The target is a sugar permease from Enterococcaceae. Its binding site is a patch of loops, short helices and strands, with exposed methionines, prolines and a phenylalanine bordered by charged side chains.

Target sequence: MLNIFKKKEVKIVAPTTGIFKELAELSDPVFSKGMMGQGFAIRPIKGEVVSPINGIVTNIFPTKHAISLKSASGLELLIHVGMDTVELNGQGFDVQVKENQKVKSGDNLMFVNLQVLEERDKPNDVIVVFPEYQGKISIPELKSVEQGQKLFDLV

The starting design is a helical minibinder of 76 residues: MSEEEREILKLAVRRALIQYLYLASKKIYVRILEIYEESEDKTVEEALREIWDYMVENVPGFNMSFEEFKKKVLKQ

Computed backbone of the complex, before any changes:
Amino acid sequence: MLNIFKKKEVKIVAPTTGIFKELAELSDPVFSKGMMGQGFAIRPIKGEVVSPINGIVTNIFPTKHAISLKSASGLELLIHVGMDTVELNGQGFDVQVKENQKVKSGDNLMFVNLQVLEERDKPNDVIVVFPEYQGKISIPELKSVEQGQKLFDLV
Amino acid sequence: MSEEEREILKLAVRRALIQYLYLASKKIYVRILEIYEESEDKTVEEALREIWDYMVENVPGFNMSFEEFKKKVLKQ
Repeated sequence: MLNIFKKKEVKIVAPTTGIFKELAELSDPVFSKGMMGQGFAIRPIKGEVVSPINGIVTNIFPTKHAISLKSASGLELLIHVGMDTVELNGQGFDVQVKENQKVKSGDNLMFVNLQVLEERDKPNDVIVVFPEYQGKISIPELKSVEQGQKLFDLV
Repeated sequence: MSEEEREILKLAVRRALIQYLYLASKKIYVRILEIYEESEDKTVEEALREIWDYMVENVPGFNMSFEEFKKKVLKQ
């Protein structure tokens, strides 16, 4: 068995304020069946989305519904806002960062107009997945979370 | 297909979904997931070619050769 040498842990904070959900609870099978990787979601009560890590913005999707980040230790994650929100063509998303920008956990990444998503019948869950992470992610049982609240560490 | 090959294919499909499908609707995502789920009796390469064929036909703006696609999603 190939063992990974212990690395510096990366702290993961909540990217928004709301109700924590496991990916299995989501209606979109690409997330709920684990196709996008391990992770979590938050049903937001407000539209601010902040960085869950210290790192660099590696990609802002042209439709603005998703942002990729990478930590200094190489941990990659994708923040995907809502489900089937690519169809909004950027409507409702106000991105506050640029590709290659350094960010700290808690820095604002975008504002999401939750009313626009509701009017267009789009689930608004803020989804975080770790697509390349090979280890097992253990997340404590969580209910209500506040943006910037520490959720767990990844090695 | 072995369990190891199944995991290789799953990761390749994930990369395709993340990297290329911002051009596409949920309908296309779901169809690619179905192709993946129906691929148990195929090789990884056969499954990837079927997915690539579907993307070329149905994902606007997707225009790369199969060999380029395979290299990117397998990180080769």

Binder helix 1 lies against target M35, M36 and P131 and reaches F61 and P62, while helix 2 meets target P29, V30, K33, M35 and D84. All structures and outcomes here are computed predictions, not experimental measurements. Each variant is made from the template, the best design so far, and compared with it. Mutations always refer to the binder.

## Variant 1: I18W+Y36E

The predicted grip of the I18W+Y36E variant on the target loosens sharply. In the template, I18 rests against target M36 and P131, and Y36 against target M35. The variant has no reliable bound structure. Tryptophan may be too bulky, or glutamate a poor partner for methionine, but the effects cannot be separated. Neither mutation is kept.

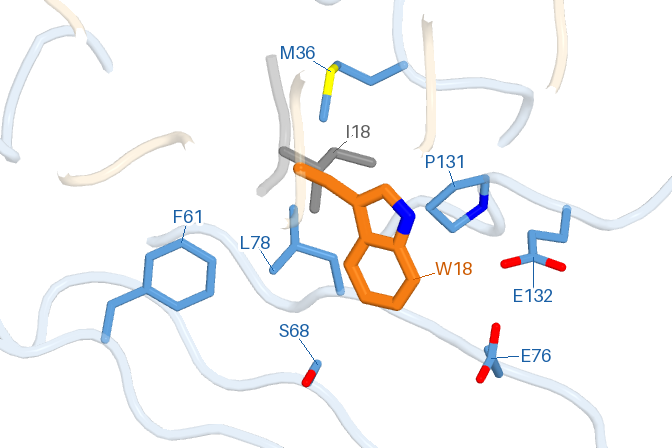
I18W, with the old side chain in gray, the new one in orange and target residues, including M36, F61 and P131, in blue. Only one of the repeated predictions is pictured each time, with dashes for its possible hydrogen bonds; the text counts only contacts that most of the models share.

## Variant 2: R15H

Judged against the template, R15H is predicted to diminish binding. R15, on helix 1, forms a salt bridge with target E132, which histidine replaces with a hydrogen bond. Histidine is shorter and mostly uncharged at neutral pH, so lost charge pairing is the likely cost. R15 stays.

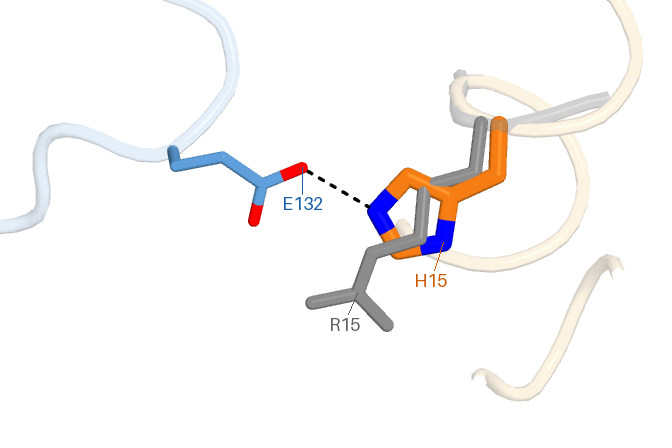
R15H beside target E132.

## Variant 3: R15Q

Flagging R15Q: probably far looser than the template, as modelled. Neutral glutamine cannot reproduce the salt bridge to target E132, and the binder can no longer be placed with confidence. Together with R15H, this suggests that polarity alone is no substitute for positive charge here. The mutation is dropped.

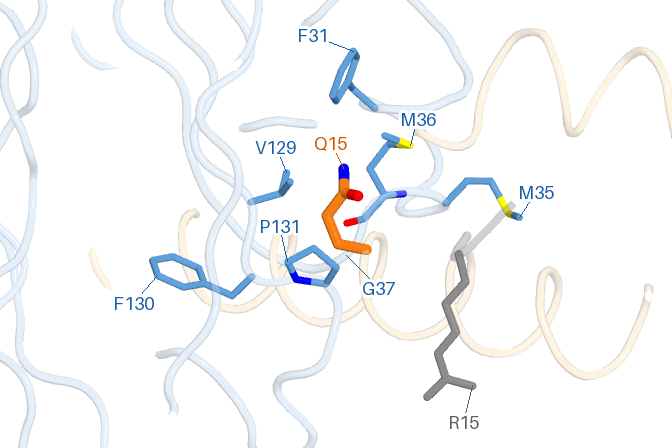
R15Q laid onto the template's pose, with target residues including M35, M36 and P131.

## Variant 4: K10T+K26R

Effect on affinity, K10T+K26R: none expected. On helix 1, K10 lies against target M35, which the shorter threonine only grazes. On helix 2, R26 keeps the contacts with target D84 and adds a salt bridge to D28 and a hydrogen bond to the S27 backbone. A loss and a gain may cancel, or both may matter little. The template is unchanged.

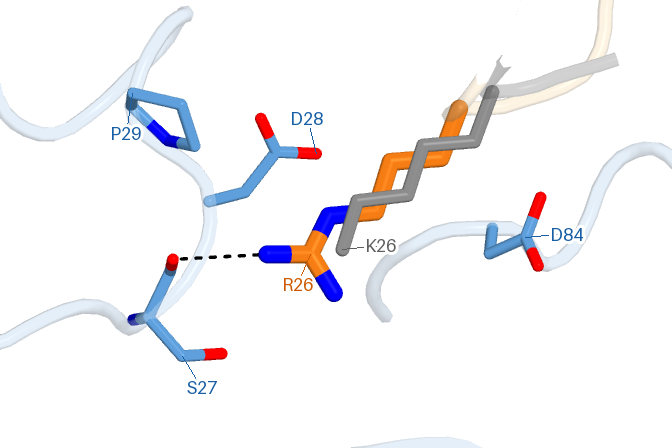
K26R with target S27, D28, P29 and D84.

## Variant 5: R14W

The modelled grip of the R14W variant loosens greatly. R14, on helix 1, fits against target M35, M36, G37 and P131 and hydrogen-bonds to the backbone at G34, M35 and P131. No dependable complex emerges with tryptophan, whose rigid ring probably cannot reproduce that network. R14 stays.

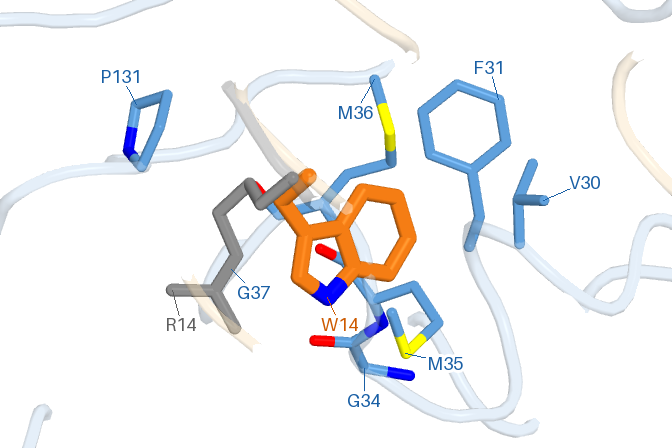
R14W overlaid on the template's pose, near target G34, M35, M36 and P131.

## Variant 6: R14V

Against the template, R14V confers much weaker predicted binding. Valine is short and has no side-chain donors for the target backbone around G34 and P131, and the binder's placement becomes uncertain. With both a large and a small replacement discarded, arginine's reach and hydrogen bonding look important.

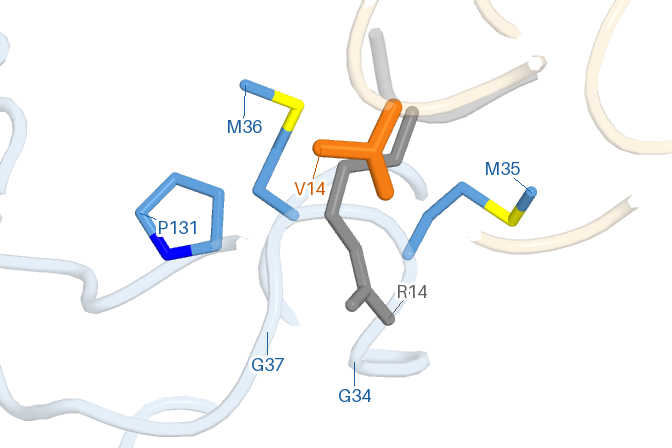
R14V with target G34, M35, M36, G37 and P131.

## Variant 7: K26R+V56S

Flagging K26R+V56S: predicted to be tighter than the template. R26 retains lysine's packing and backbone hydrogen bond with target D84 and adds a hydrogen bond to the backbone of target S27. Position 56, on helix 3, has no lasting target contact as either residue, so any effect there is presumably indirect. Neither mutation can be credited alone, and both enter the template.

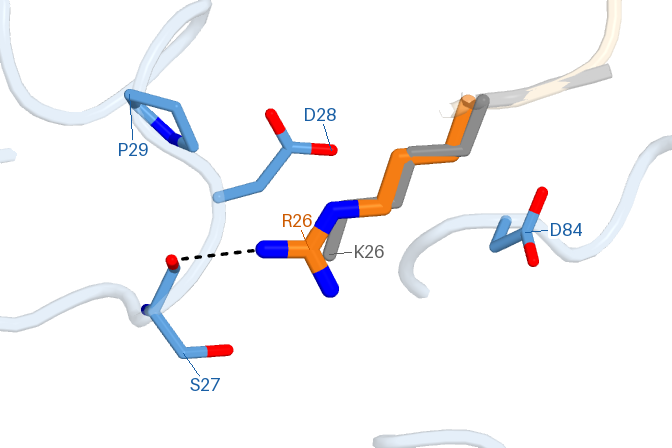
K26R near target S27, D28, P29 and D84.

## Variant 8: L33I

Expected effect on affinity, L33I: detrimental. Binder L33, on helix 2, spans target P29, V30 and M35, whereas isoleucine loses P29. The two residues are similarly hydrophobic, so branching closer to the backbone probably gives a poorer fit. L33 stays.

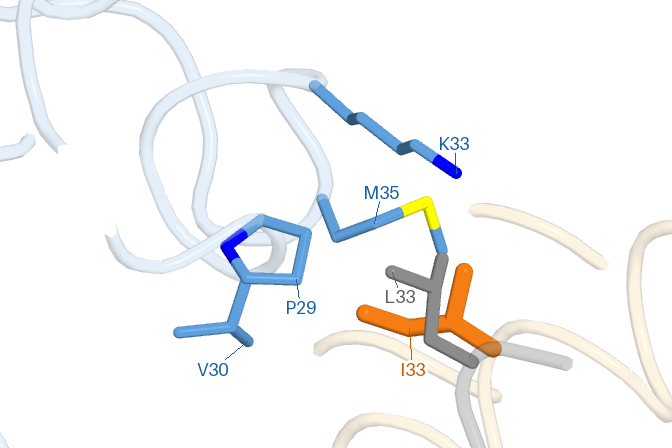
L33I with target P29, V30, K33 and M35.

## Variant 9: Y29Q

The computed grip of the Y29Q variant tightens. In the current template, Y29 on helix 2 leans on target D28 and V30 and hydrogen-bonds to D28. Glutamine merely brushes target V30, so the contacts do not explain the gain. Y29Q is carried forward.

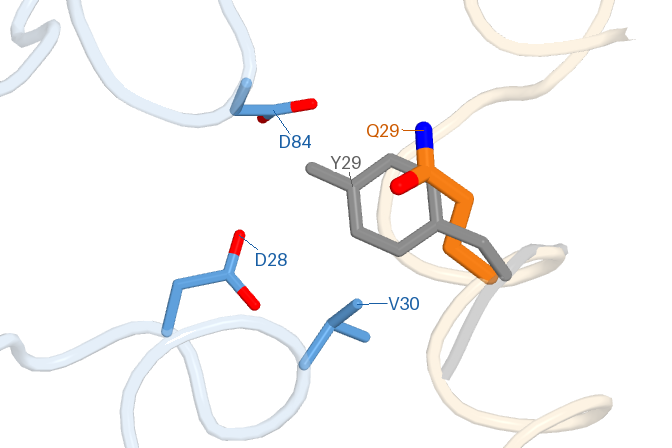
Y29Q with target D28, V30 and D84.

## Variant 10: I18A

Judged against the template, I18A greatly diminishes predicted binding. Isoleucine sits snugly against target M36 and P131, while alanine only skims M36 and F61. The lone methyl group probably leaves a hydrophobic space unfilled. I18 stays.

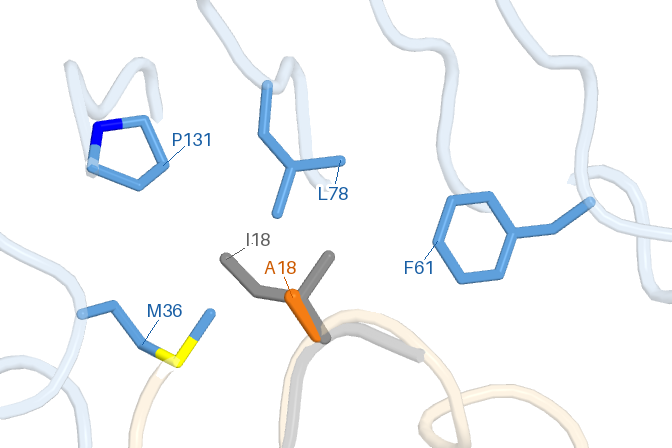
I18A with target M36, F61, L78 and P131.

## Variant 11: A24M

Flagging A24M: probably tighter than the template, by prediction. Position 24 lies in the loop between helices 1 and 2, and both residues make only glancing contact with target V86. Direct contacts do not account for the improvement, though methionine might help settle the loop. A24M joins the template.

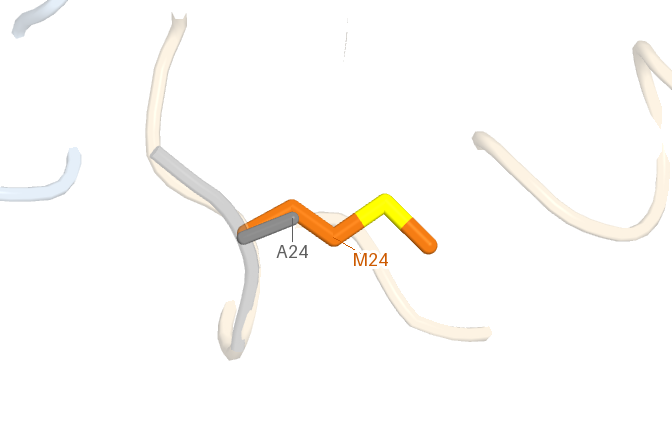
A24M, with no target residue close enough to be drawn.

## Variant 12: L11V+Y22R

Predicted effect on affinity, L11V+Y22R: strongly detrimental. Both positions are on helix 1. V11 loses leucine's faint contact with target P131, E132 and Q134. Y22 covers target F61, P62 and T63, while arginine gives up T63 and hydrogen-bonds to N59.

Elsewhere, binder L21 trades target H65 and H80 for M36, binder L17 leaves target M35, and binder K75 gains a salt bridge with target E132. The new polar contacts apparently do not repay the disturbed packing, though neither mutation can be blamed alone. Both are dropped.

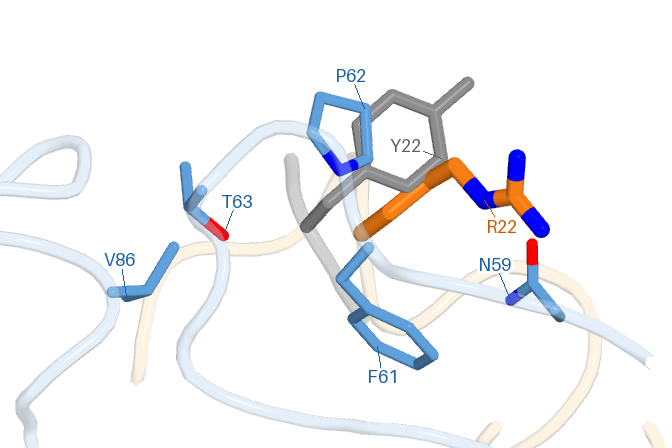
Y22R with target N59, F61, P62, T63 and V86.

## Variant 13: R14W+R26L

The grip of the R14W+R26L variant is predicted to loosen sharply. In the template, R14 bonds to the target backbone and R26 meets target D84, but the variant yields no trustworthy arrangement to compare. R14W was already very damaging on an earlier template and could suffice here, leaving the effect of R26L unknown. Neither is kept.

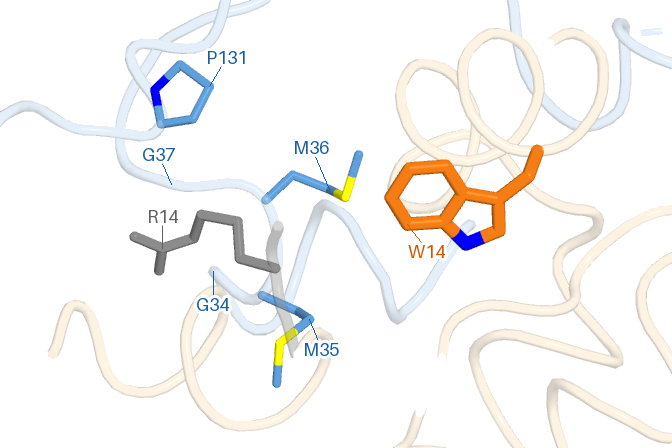
R14W superimposed on the template's pose, with target G34, M35, M36, G37 and P131.

## Variant 14: R14K

Compared with the template, R14K confers far weaker modelled binding. Lysine keeps the charge, the packing against target M35, M36 and P131, and the hydrogen bond to the P131 backbone. It loses the bonds to target G34 and M35 and the contact with G37. Binder L17 also leaves target M35, while binder R26 picks up target D28. Charge alone seems insufficient, probably because arginine's broad guanidinium group bridges backbone carbonyls that lysine cannot span. R14 stays.

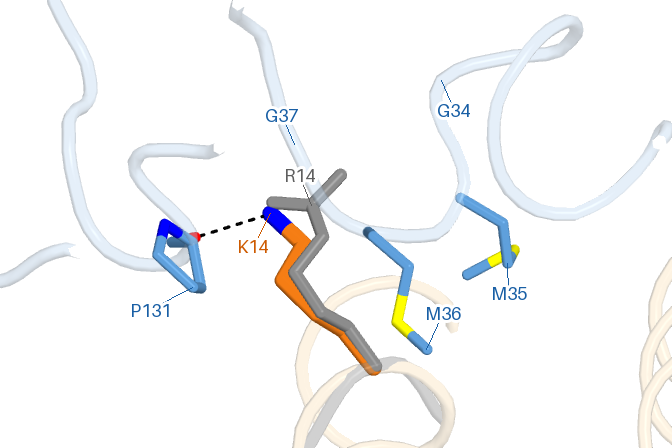
R14K beside target G34, M35, M36, G37 and P131.

## Variant 15: R26K

Flagging R26K: probably indistinguishable from the template in predicted binding. Lysine still rests against target D84, though without the backbone hydrogen bond. This reversion suggests that arginine is dispensable in the present template, and it cautions against crediting K26R for the gain in variant 7. The template keeps R26.

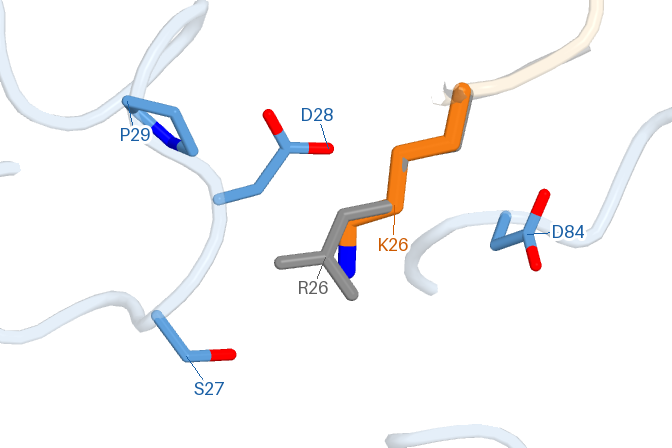
R26K with target S27, D28, P29 and D84.

## Variant 16: M24Q

Computed effect on affinity, M24Q: strongly detrimental. Glutamine, like methionine, only grazes target V86, but binder L21 loses its packing against target F61, H65 and H80. A polar residue in this loop may unsettle the neighbouring end of helix 1, which would fit methionine also outperforming the smaller alanine through local packing. M24 stays.

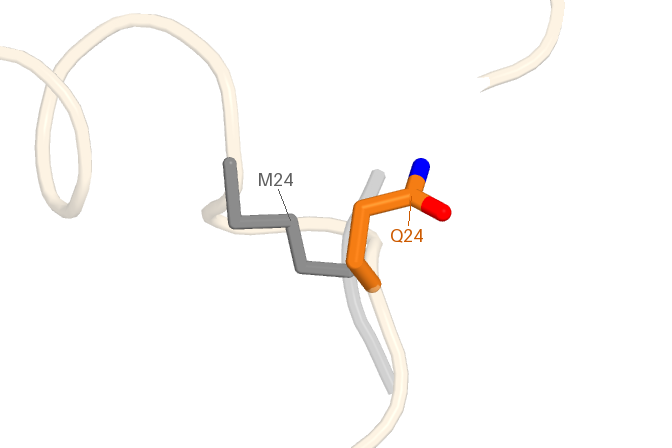
M24Q, with no target residue near enough to appear.

## Variant 17: Q29D

The predicted grip of the Q29D variant loosens greatly. Q29 makes only light contact with target V30, and with aspartate no convincing binding mode is found. The negative charge may be repelled by nearby target D28 and D84, and aspartate also tends to destabilize helices. Q29 stays.

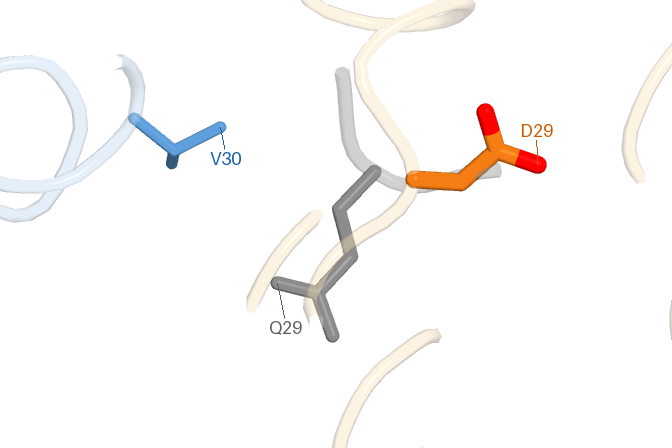
Q29D beside target V30.

## Final design

The best design is variant 11, which carries A24M+K26R+Y29Q+V56S. It is predicted to bind far better than the starting design, and its interface is modelled with confidence.

Final sequence: MSEEEREILKLAVRRALIQYLYLMSRKIQVRILEIYEESEDKTVEEALREIWDYMSENVPGFNMSFEEFKKKVLKQ

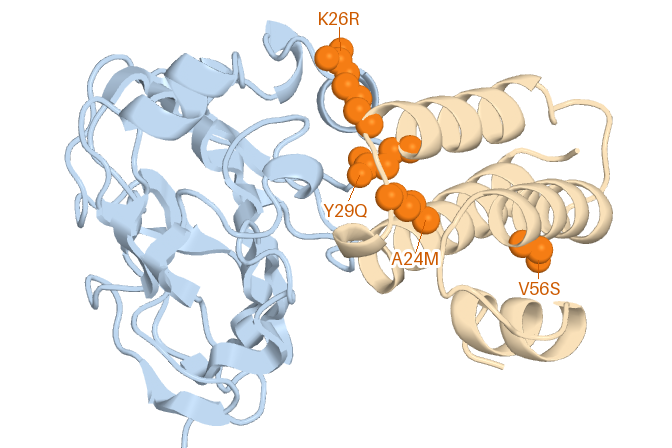
The final complex, with the target in pale blue, the binder in pale orange and the side chains that differ from the start as orange spheres.

## What this target wants

The predictions favor a binder anchored by helix 1. Position 14 calls for arginine to bridge the target backbone at G34, M35 and P131, and even lysine falls far short. Position 15 favors a positive charge facing target E132, and position 18 a hydrophobic side chain of isoleucine's size against target M36 and P131.

Nonpolar packing extends the modelled interface. Binder K10, V13, L17, L33 and Y36 surround target M35, with leucine preferred to isoleucine at 33. Binder L21 and Y22 cover the region around target F61, and binder E37 pairs with target K33. Of these binder residues, only L33 is tested alone.

At the edge, the predictions favor methionine at binder position 24 and glutamine at 29 despite their scant target contact, and they accept arginine or lysine at 26. They argue against replacing R14, neutralizing R15, shrinking I18 to alanine, or placing glutamine at 24 or aspartate at 29.